# Mutating a minibinder against MlrC

The starting design is a 65-residue minibinder modelled against the microcystin degradation protein MlrC from Actinomycetes, possibly a single domain of it.

Target sequence: MNQPRPRIAAIGVFHETNTYSPLPTDLAAFRRRGLMRGSAWVDAFAGTRTVGGGFLAGAAEAGLDLIGVFGAYATPAGLVTAEAMDVIIDGIRTGLDRAGAVDGVLLELHGALVADRYADAEQTILTLLRNRLGDRPIIAVTDLHANVRTGRLSELDALIGYRTNPHVDTFDRGRDAALIMGRVLRGASR

Starting binder: MSFVIESDEDLREFLSFMDGLGFELLSVVDDDDADDFYENLARGELLVVIPFPDGSRYVFRFRKR

All structures and binding outcomes here are computed predictions, with no measurements behind them.

The binder's second strand runs alongside a target strand, with G44, E45, L47 and V49 making backbone hydrogen bonds to target G161, L159 and D157. On one side, binder F3, F17, M18, L21 and F23 cover a target helix bearing D176, L179, I180, R183 and V184, while binder K64 forms a salt bridge with target D176. On the other, binder Y38 and L41 rest against a nonpolar patch around target L159.

Each mutant is built on and compared with the baseline, the best design so far.

## A42Q

A42Q, in the loop after the binder's second helix, outperforms the starting design in silico. The alanine grazes target G161, whereas the longer glutamine just reaches target L144. Both contacts are faint and do little to explain the gain. Q42 joins the baseline.

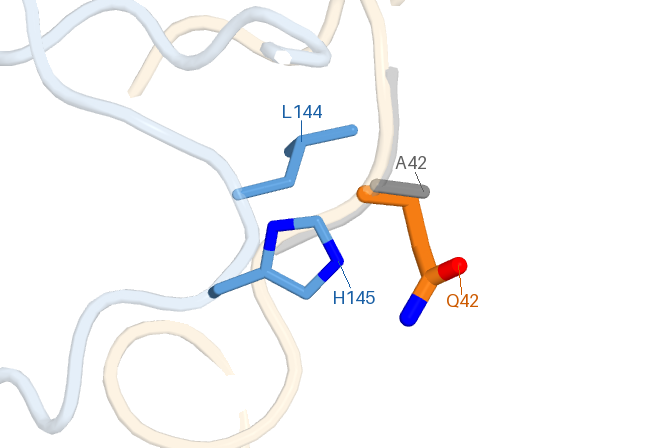
A42Q near target L144 and H145, with the old side chain gray, the new one orange and target residues blue. Throughout, dashed lines are the polar contacts of just the one model drawn; the text follows the consensus of the predictions, so the two can differ.

## S2E and E13A

With S2E near the N-terminus and E13A in the first helix, predicted affinity is about the same. The binder adopts a different pose, in which position 2 trades light contact with target V184, G187 and A188 for packing against target H145. A13 cannot keep the glutamate's salt bridge to target R190. The two mutations' effects cannot be separated, and neither is kept.

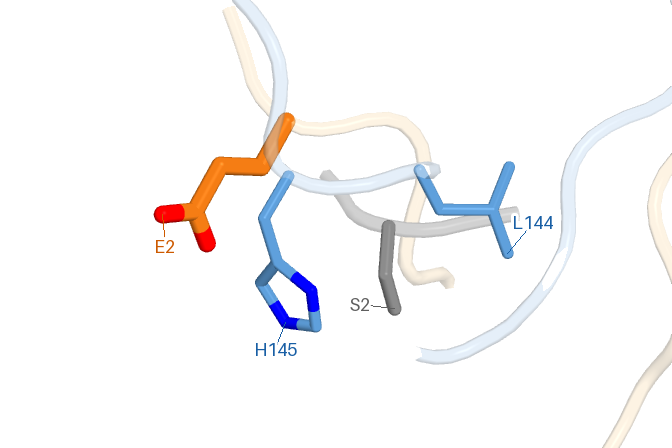
S2E near target L144 and H145, with the old binder overlaid on the new pose.

## R61Q

R61Q, in the third strand, is expected to help. The mutation removes a positive charge, but neither side chain touches the target consistently. Elsewhere, binder F3 gains packing against target G187 and binder Y38 loses it against target T150. These contacts offer no clear cause, so any benefit may be indirect. Q61 is carried forward.

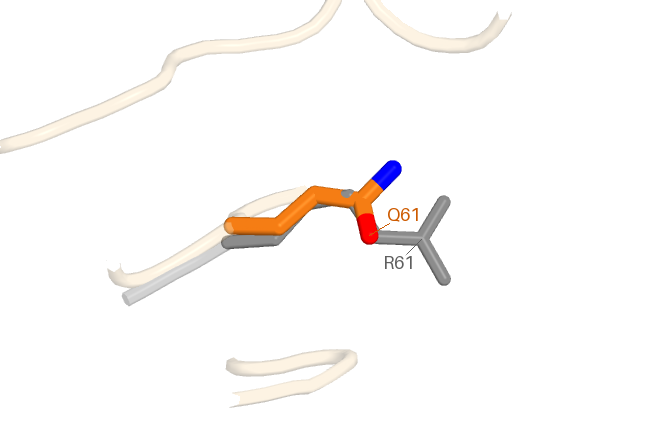
R61Q, with no target residue close enough to draw.

## F3Y and Q42Y

Combining F3Y and Q42Y, both in loops, leaves predicted affinity essentially level. Y3 retains the ring's packing against target V184 and G187 and adds a hydrogen bond to target R183. Y42 skims target L144, A146 and V148, where Q42 brushes H145 in this comparison, and binder Y38 regains target T150. The added contacts bring no net advantage, and the baseline stands.

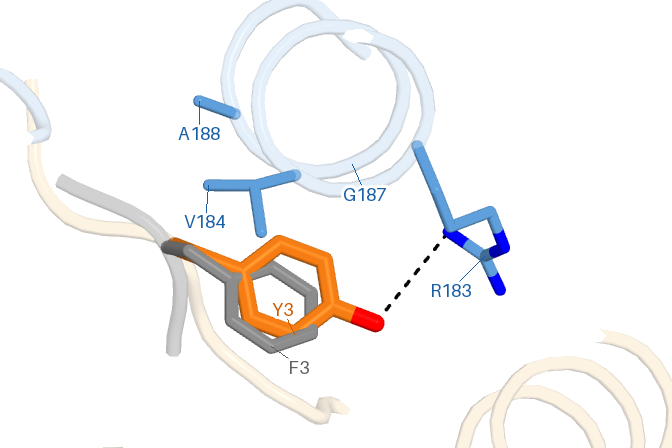
F3Y beside target R183, V184, G187 and A188.

## Y38F

Y38F, in the second helix, underperforms in silico. In this model of the baseline, the tyrosine packs against target N147 and V148 and hydrogen-bonds to N147. Phenylalanine lies against target V148 and L153 but has no hydroxyl to offer. That suggests a ring with a polar tip suits this partly polar site, and Y38 stays.

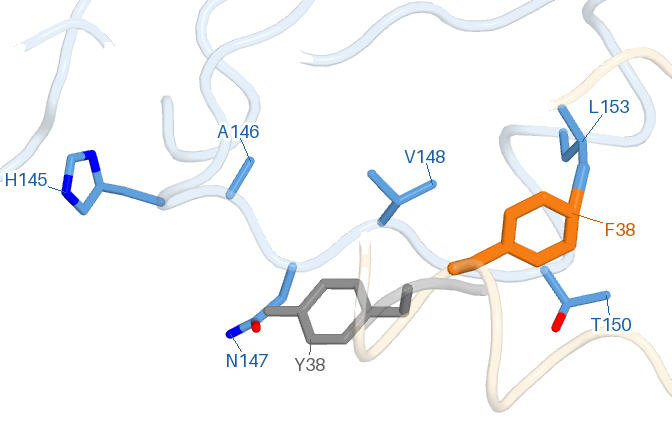
Y38F among target H145, A146, N147, V148, T150 and L153.

## R57I

Predicted affinity is far lower with R57I, in the third strand. The arginine only brushes target L153, S154 and L156. With a branched, nonpolar isoleucine there, the binder takes a different pose, leaving position 57 faintly touching target R173 and D176. The arginine may help favor the original arrangement, though its slight contacts do not explain so large a drop.

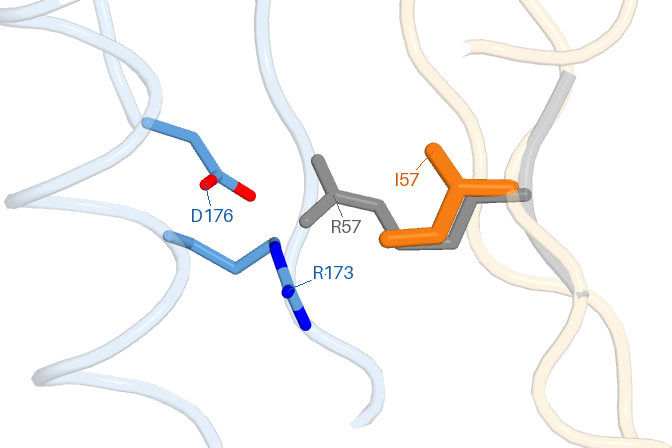
R57I near target R173 and D176, with the old binder overlaid on the new pose.

## R57Q

R57Q is expected to hurt. Glutamine loses the light contacts with target L153, S154 and L156 and finds no stable replacement. Since polar and nonpolar substitutes both fall short, arginine's reach or charge probably matters here. The baseline keeps R57.

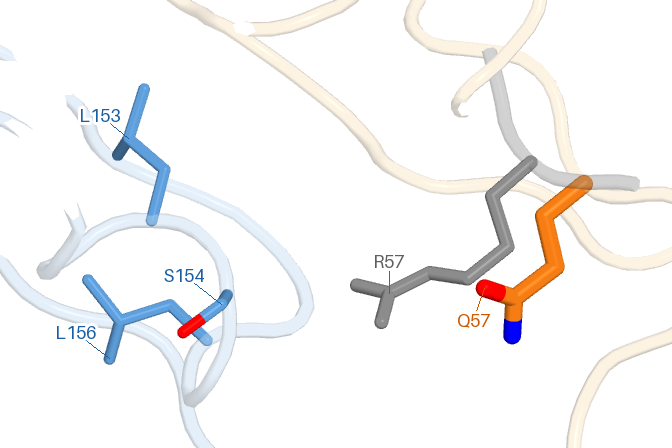
R57Q near target L153, S154 and L156.

## M18L and F37L

Together, M18L in the first helix and F37L in the second raise predicted affinity. L18 packs against target I180 just as methionine does, while neither residue at 37 has a lasting target contact. The less flexible leucine might sit better against I180, or L37 might settle the binder's own fold, but this mutant cannot assign the credit. Both enter the baseline.

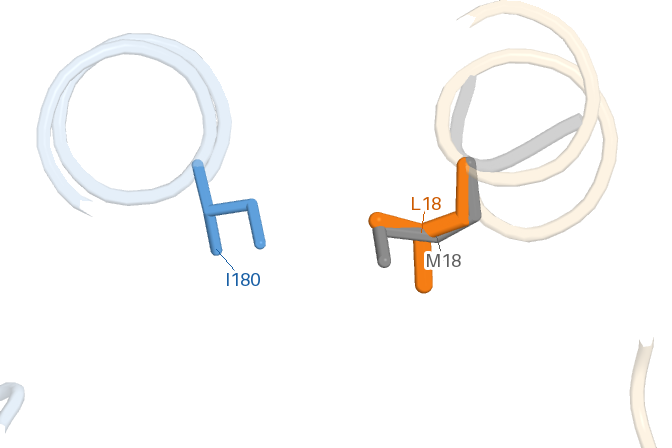
M18L against target I180.

## D30E

D30E, in the first strand, is expected to make little difference. It lengthens the side chain by one carbon and preserves the charge, and neither acid engages the target steadily. D30 is retained.

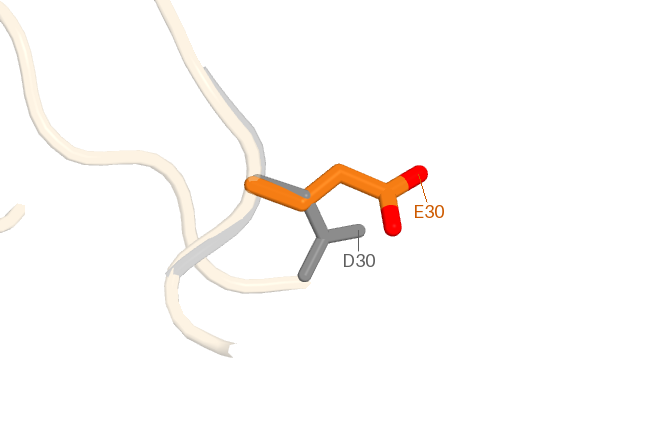
D30E, with no target residue near enough to show.

## F17D

F17D, in the first helix, lowers predicted affinity. The phenylalanine covers target L179, I180 and R183. Aspartate still touches R183 and forms salt bridges with target R183 and R186, but gives up L179 and I180. Binder E13 also gains a salt bridge to target R190, and binder F23 reaches target I180. Exposed charge pairs apparently cannot replace the nonpolar surface buried by the ring, so F17 stays.

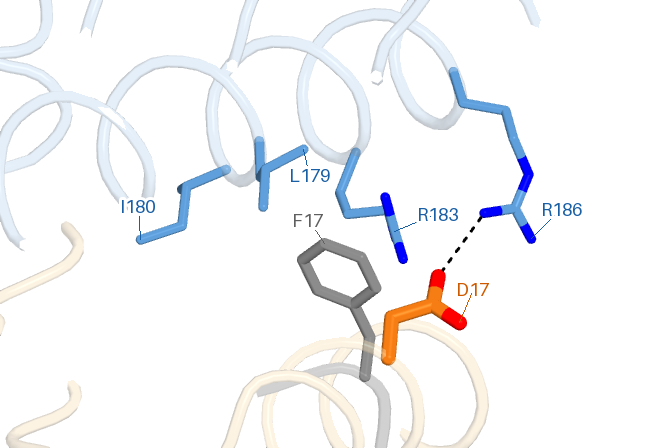
F17D beside target L179, I180, R183 and R186.

## L41H

L41H, in the loop before the pairing strand, underperforms the baseline in silico. Leucine packs against target L159 and G161, while histidine contacts target L144, V148 and L159. Binder G44 loses its backbone hydrogen bond to target G161, and binder R43 exchanges its salt bridge with target D169 for a backbone hydrogen bond to target R163. A more polar residue in this greasy patch seems to unsettle the neighboring loop. It is not kept.

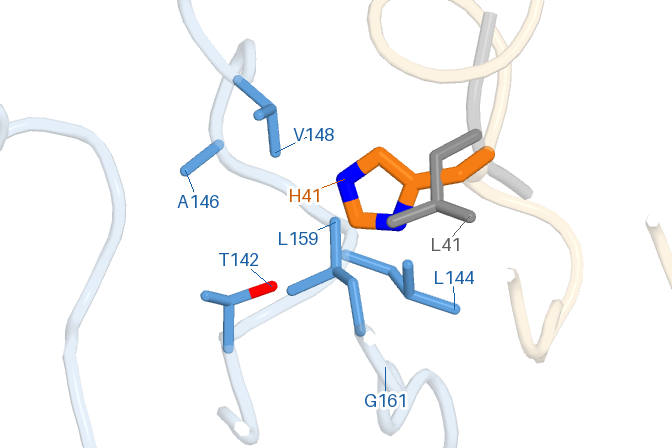
L41H among target T142, L144, A146, V148, L159 and G161.

## D35T and E39L

The pair D35T and E39L, both in the second helix, is expected to hurt. Position 35 skims target T150 before and after, but L39 loses the glutamate's packing against it. The pose shifts, separating binder L41 from target L159 and binder R43 from target R163 and D169. Either mutation could be responsible, and both are dropped.

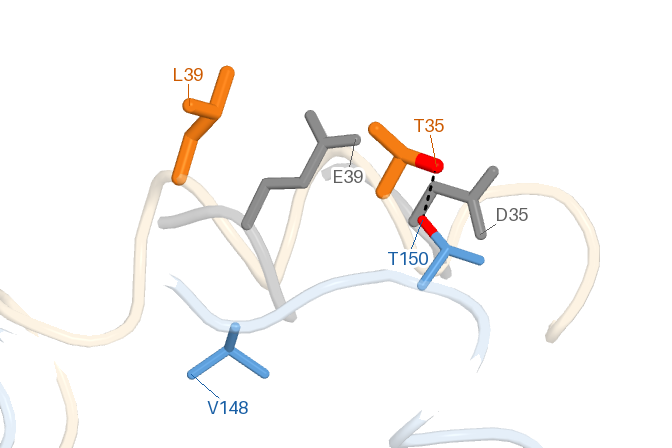
E39L and D35T near target V148 and T150.

## Y38I and L41Q

Predicted affinity is lower with Y38I and L41Q, in the second helix and the following loop. Here the baseline's Y38 packs against target L159, whereas I38 lies against target V148, T150 and L153. Q41 only grazes target L144, A146 and L159, replacing leucine's firmer contact.

Binder E45 gains a salt bridge to target R163, and binder L47 reaches target L153. However, binder R43 loses target R163 and D169, and binder G44 loses its bond to target G161. The resemblance to L41H suggests a need for leucine at 41, although Y38I may contribute too. The baseline is unchanged.

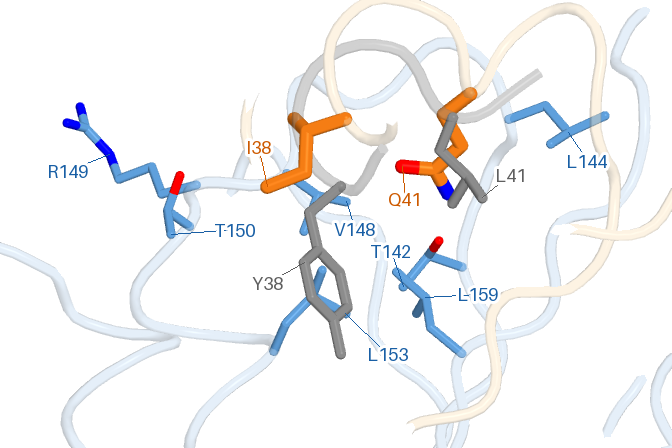
Y38I and L41Q among target T142, L144, V148, R149, T150, L153 and L159.

## D35L

D35L underperforms in silico. Leucine packs against target T150, which the aspartate hardly reaches, so the contacts do not account for the decline. The aspartate may serve the binder itself, since acidic residues often stabilize the early part of a helix. D35 stays.

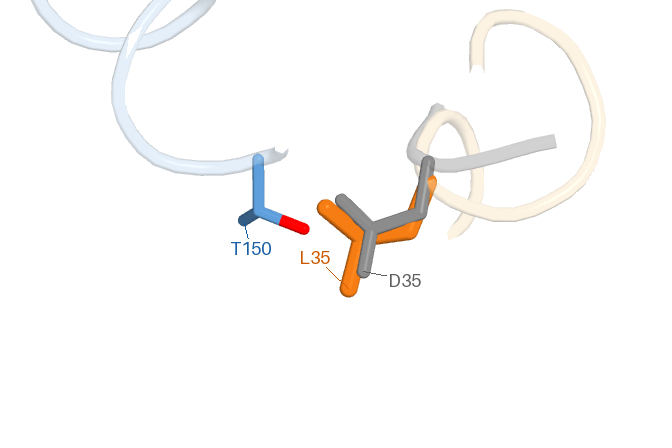
D35L beside target T150.

## F17R

F17R is expected to hurt binding. The ring's packing against target L179, I180 and R183 disappears, the arginine finds no steady partner, and the pose changes. Repulsion from target R183 could contribute, but with both charges faring poorly at 17, lost hydrophobic packing is the likelier common cause. F17 is retained.

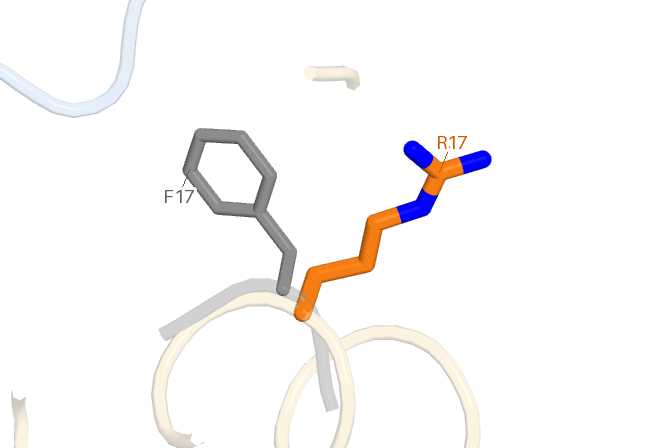
F17R with the old binder overlaid on the new pose and no target residue close enough to draw.

## G44D and L47N

G44D and L47N, both in the pairing strand, give a much lower predicted affinity. D44 loses glycine's backbone hydrogen bond to target G161 and merely brushes target L144. N47 keeps the backbone bond to target L159 and packs against target L153. The pose shifts, and binder F3 and R43 lose target G187 and D169, respectively.

Glycine may permit a backbone shape or close approach that aspartate cannot, and asparagine generally favors strands less than leucine does. Neither explanation is tested alone, and both mutations are discarded.

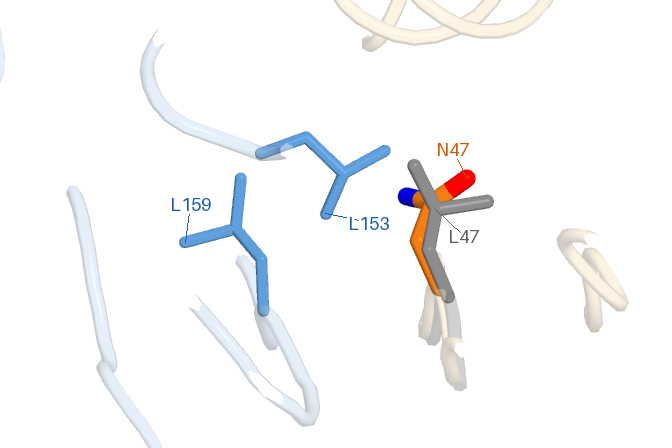
L47N beside target L153 and L159.

## L18Y

With L18Y, predicted affinity falls. Both side chains pack against target I180, but the binder's N-terminus rearranges. Binder S2 leaves target D135 to pack against R190 and hydrogen-bond to its backbone. Binder F3 loses target V184 and G187, while binder V4 picks up G187. The bulkier ring may crowd a site that accommodates methionine and leucine. L18 stays.

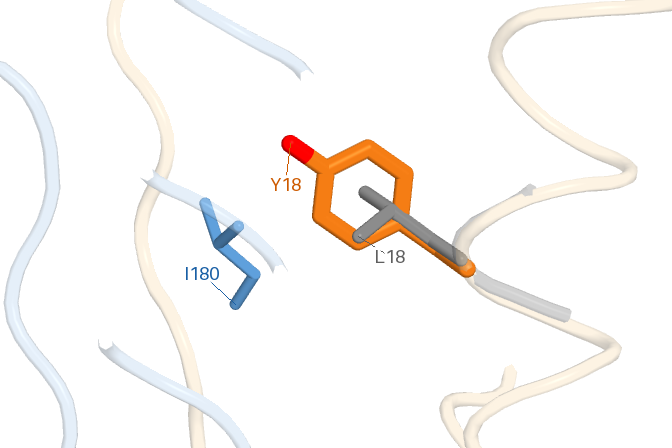
L18Y against target I180.

## D35P

D35P underperforms the baseline in silico. Proline packs against target T150 more than aspartate does, and binder V59 gains contact with target L153. As with leucine, extra contact brings no reward. Every mutant that replaces D35 fares worse, which hints at a role for the acid that the interface contacts do not reveal.

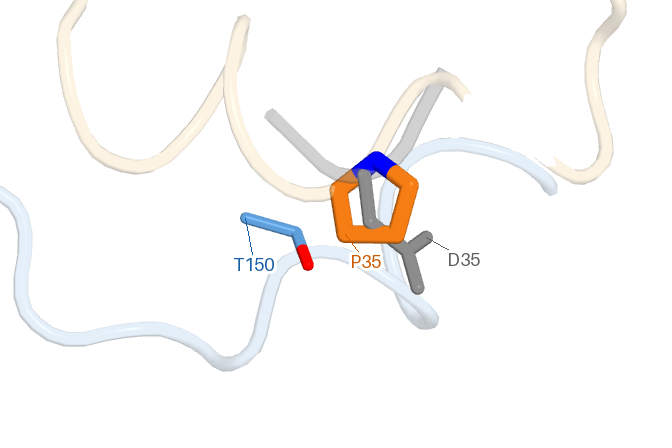
D35P beside target T150.

## The final design and what MlrC wants

The best design carries M18L, F37L, A42Q and R61Q. It far outperforms the starting design in silico, and its interface is predicted with confidence.

Final binder: MSFVIESDEDLREFLSFLDGLGFELLSVVDDDDADDLYENLQRGELLVVIPFPDGSRYVFQFRKR

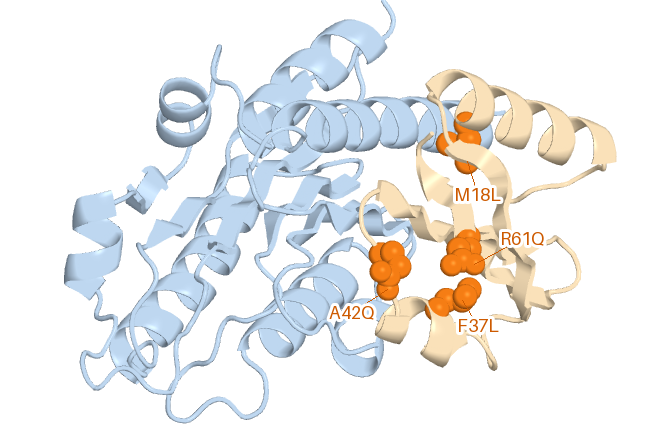
The final complex, with the target pale blue, the binder pale orange and side chains that differ from the start as orange spheres.

The predictions favor a binder that pairs a strand with the target backbone at D157, L159 and G161 and supports it with nonpolar packing on both sides. Binder G44, E45, L47 and V49 provide the pairing, and L46 contacts target I160 and I180. Glycine at 44 and leucine at 47 are the safer choices, though they were only changed together.

Against the target helix, the models favor a hydrophobic ring at binder 17, covering target L179, I180 and R183, and an aliphatic residue such as leucine at 18. Binder F3, F14, L21 and F23 extend that surface. Across the strand, they favor tyrosine at binder 38 and leucine at 41, near target L159. At the rim, binder R43 and K64 pair with target D169 and D176, and binder R57 and D35 appear worth preserving despite their light contacts.

The predictions argue against a charge at binder 17, a bulky ring at 18, a polar residue at 41, and changes that loosen the strand pairing. Added salt bridges or packing do not reliably raise predicted affinity, while the retained mutations leave the central contacts intact and mostly lie at or beyond the edge of the interface.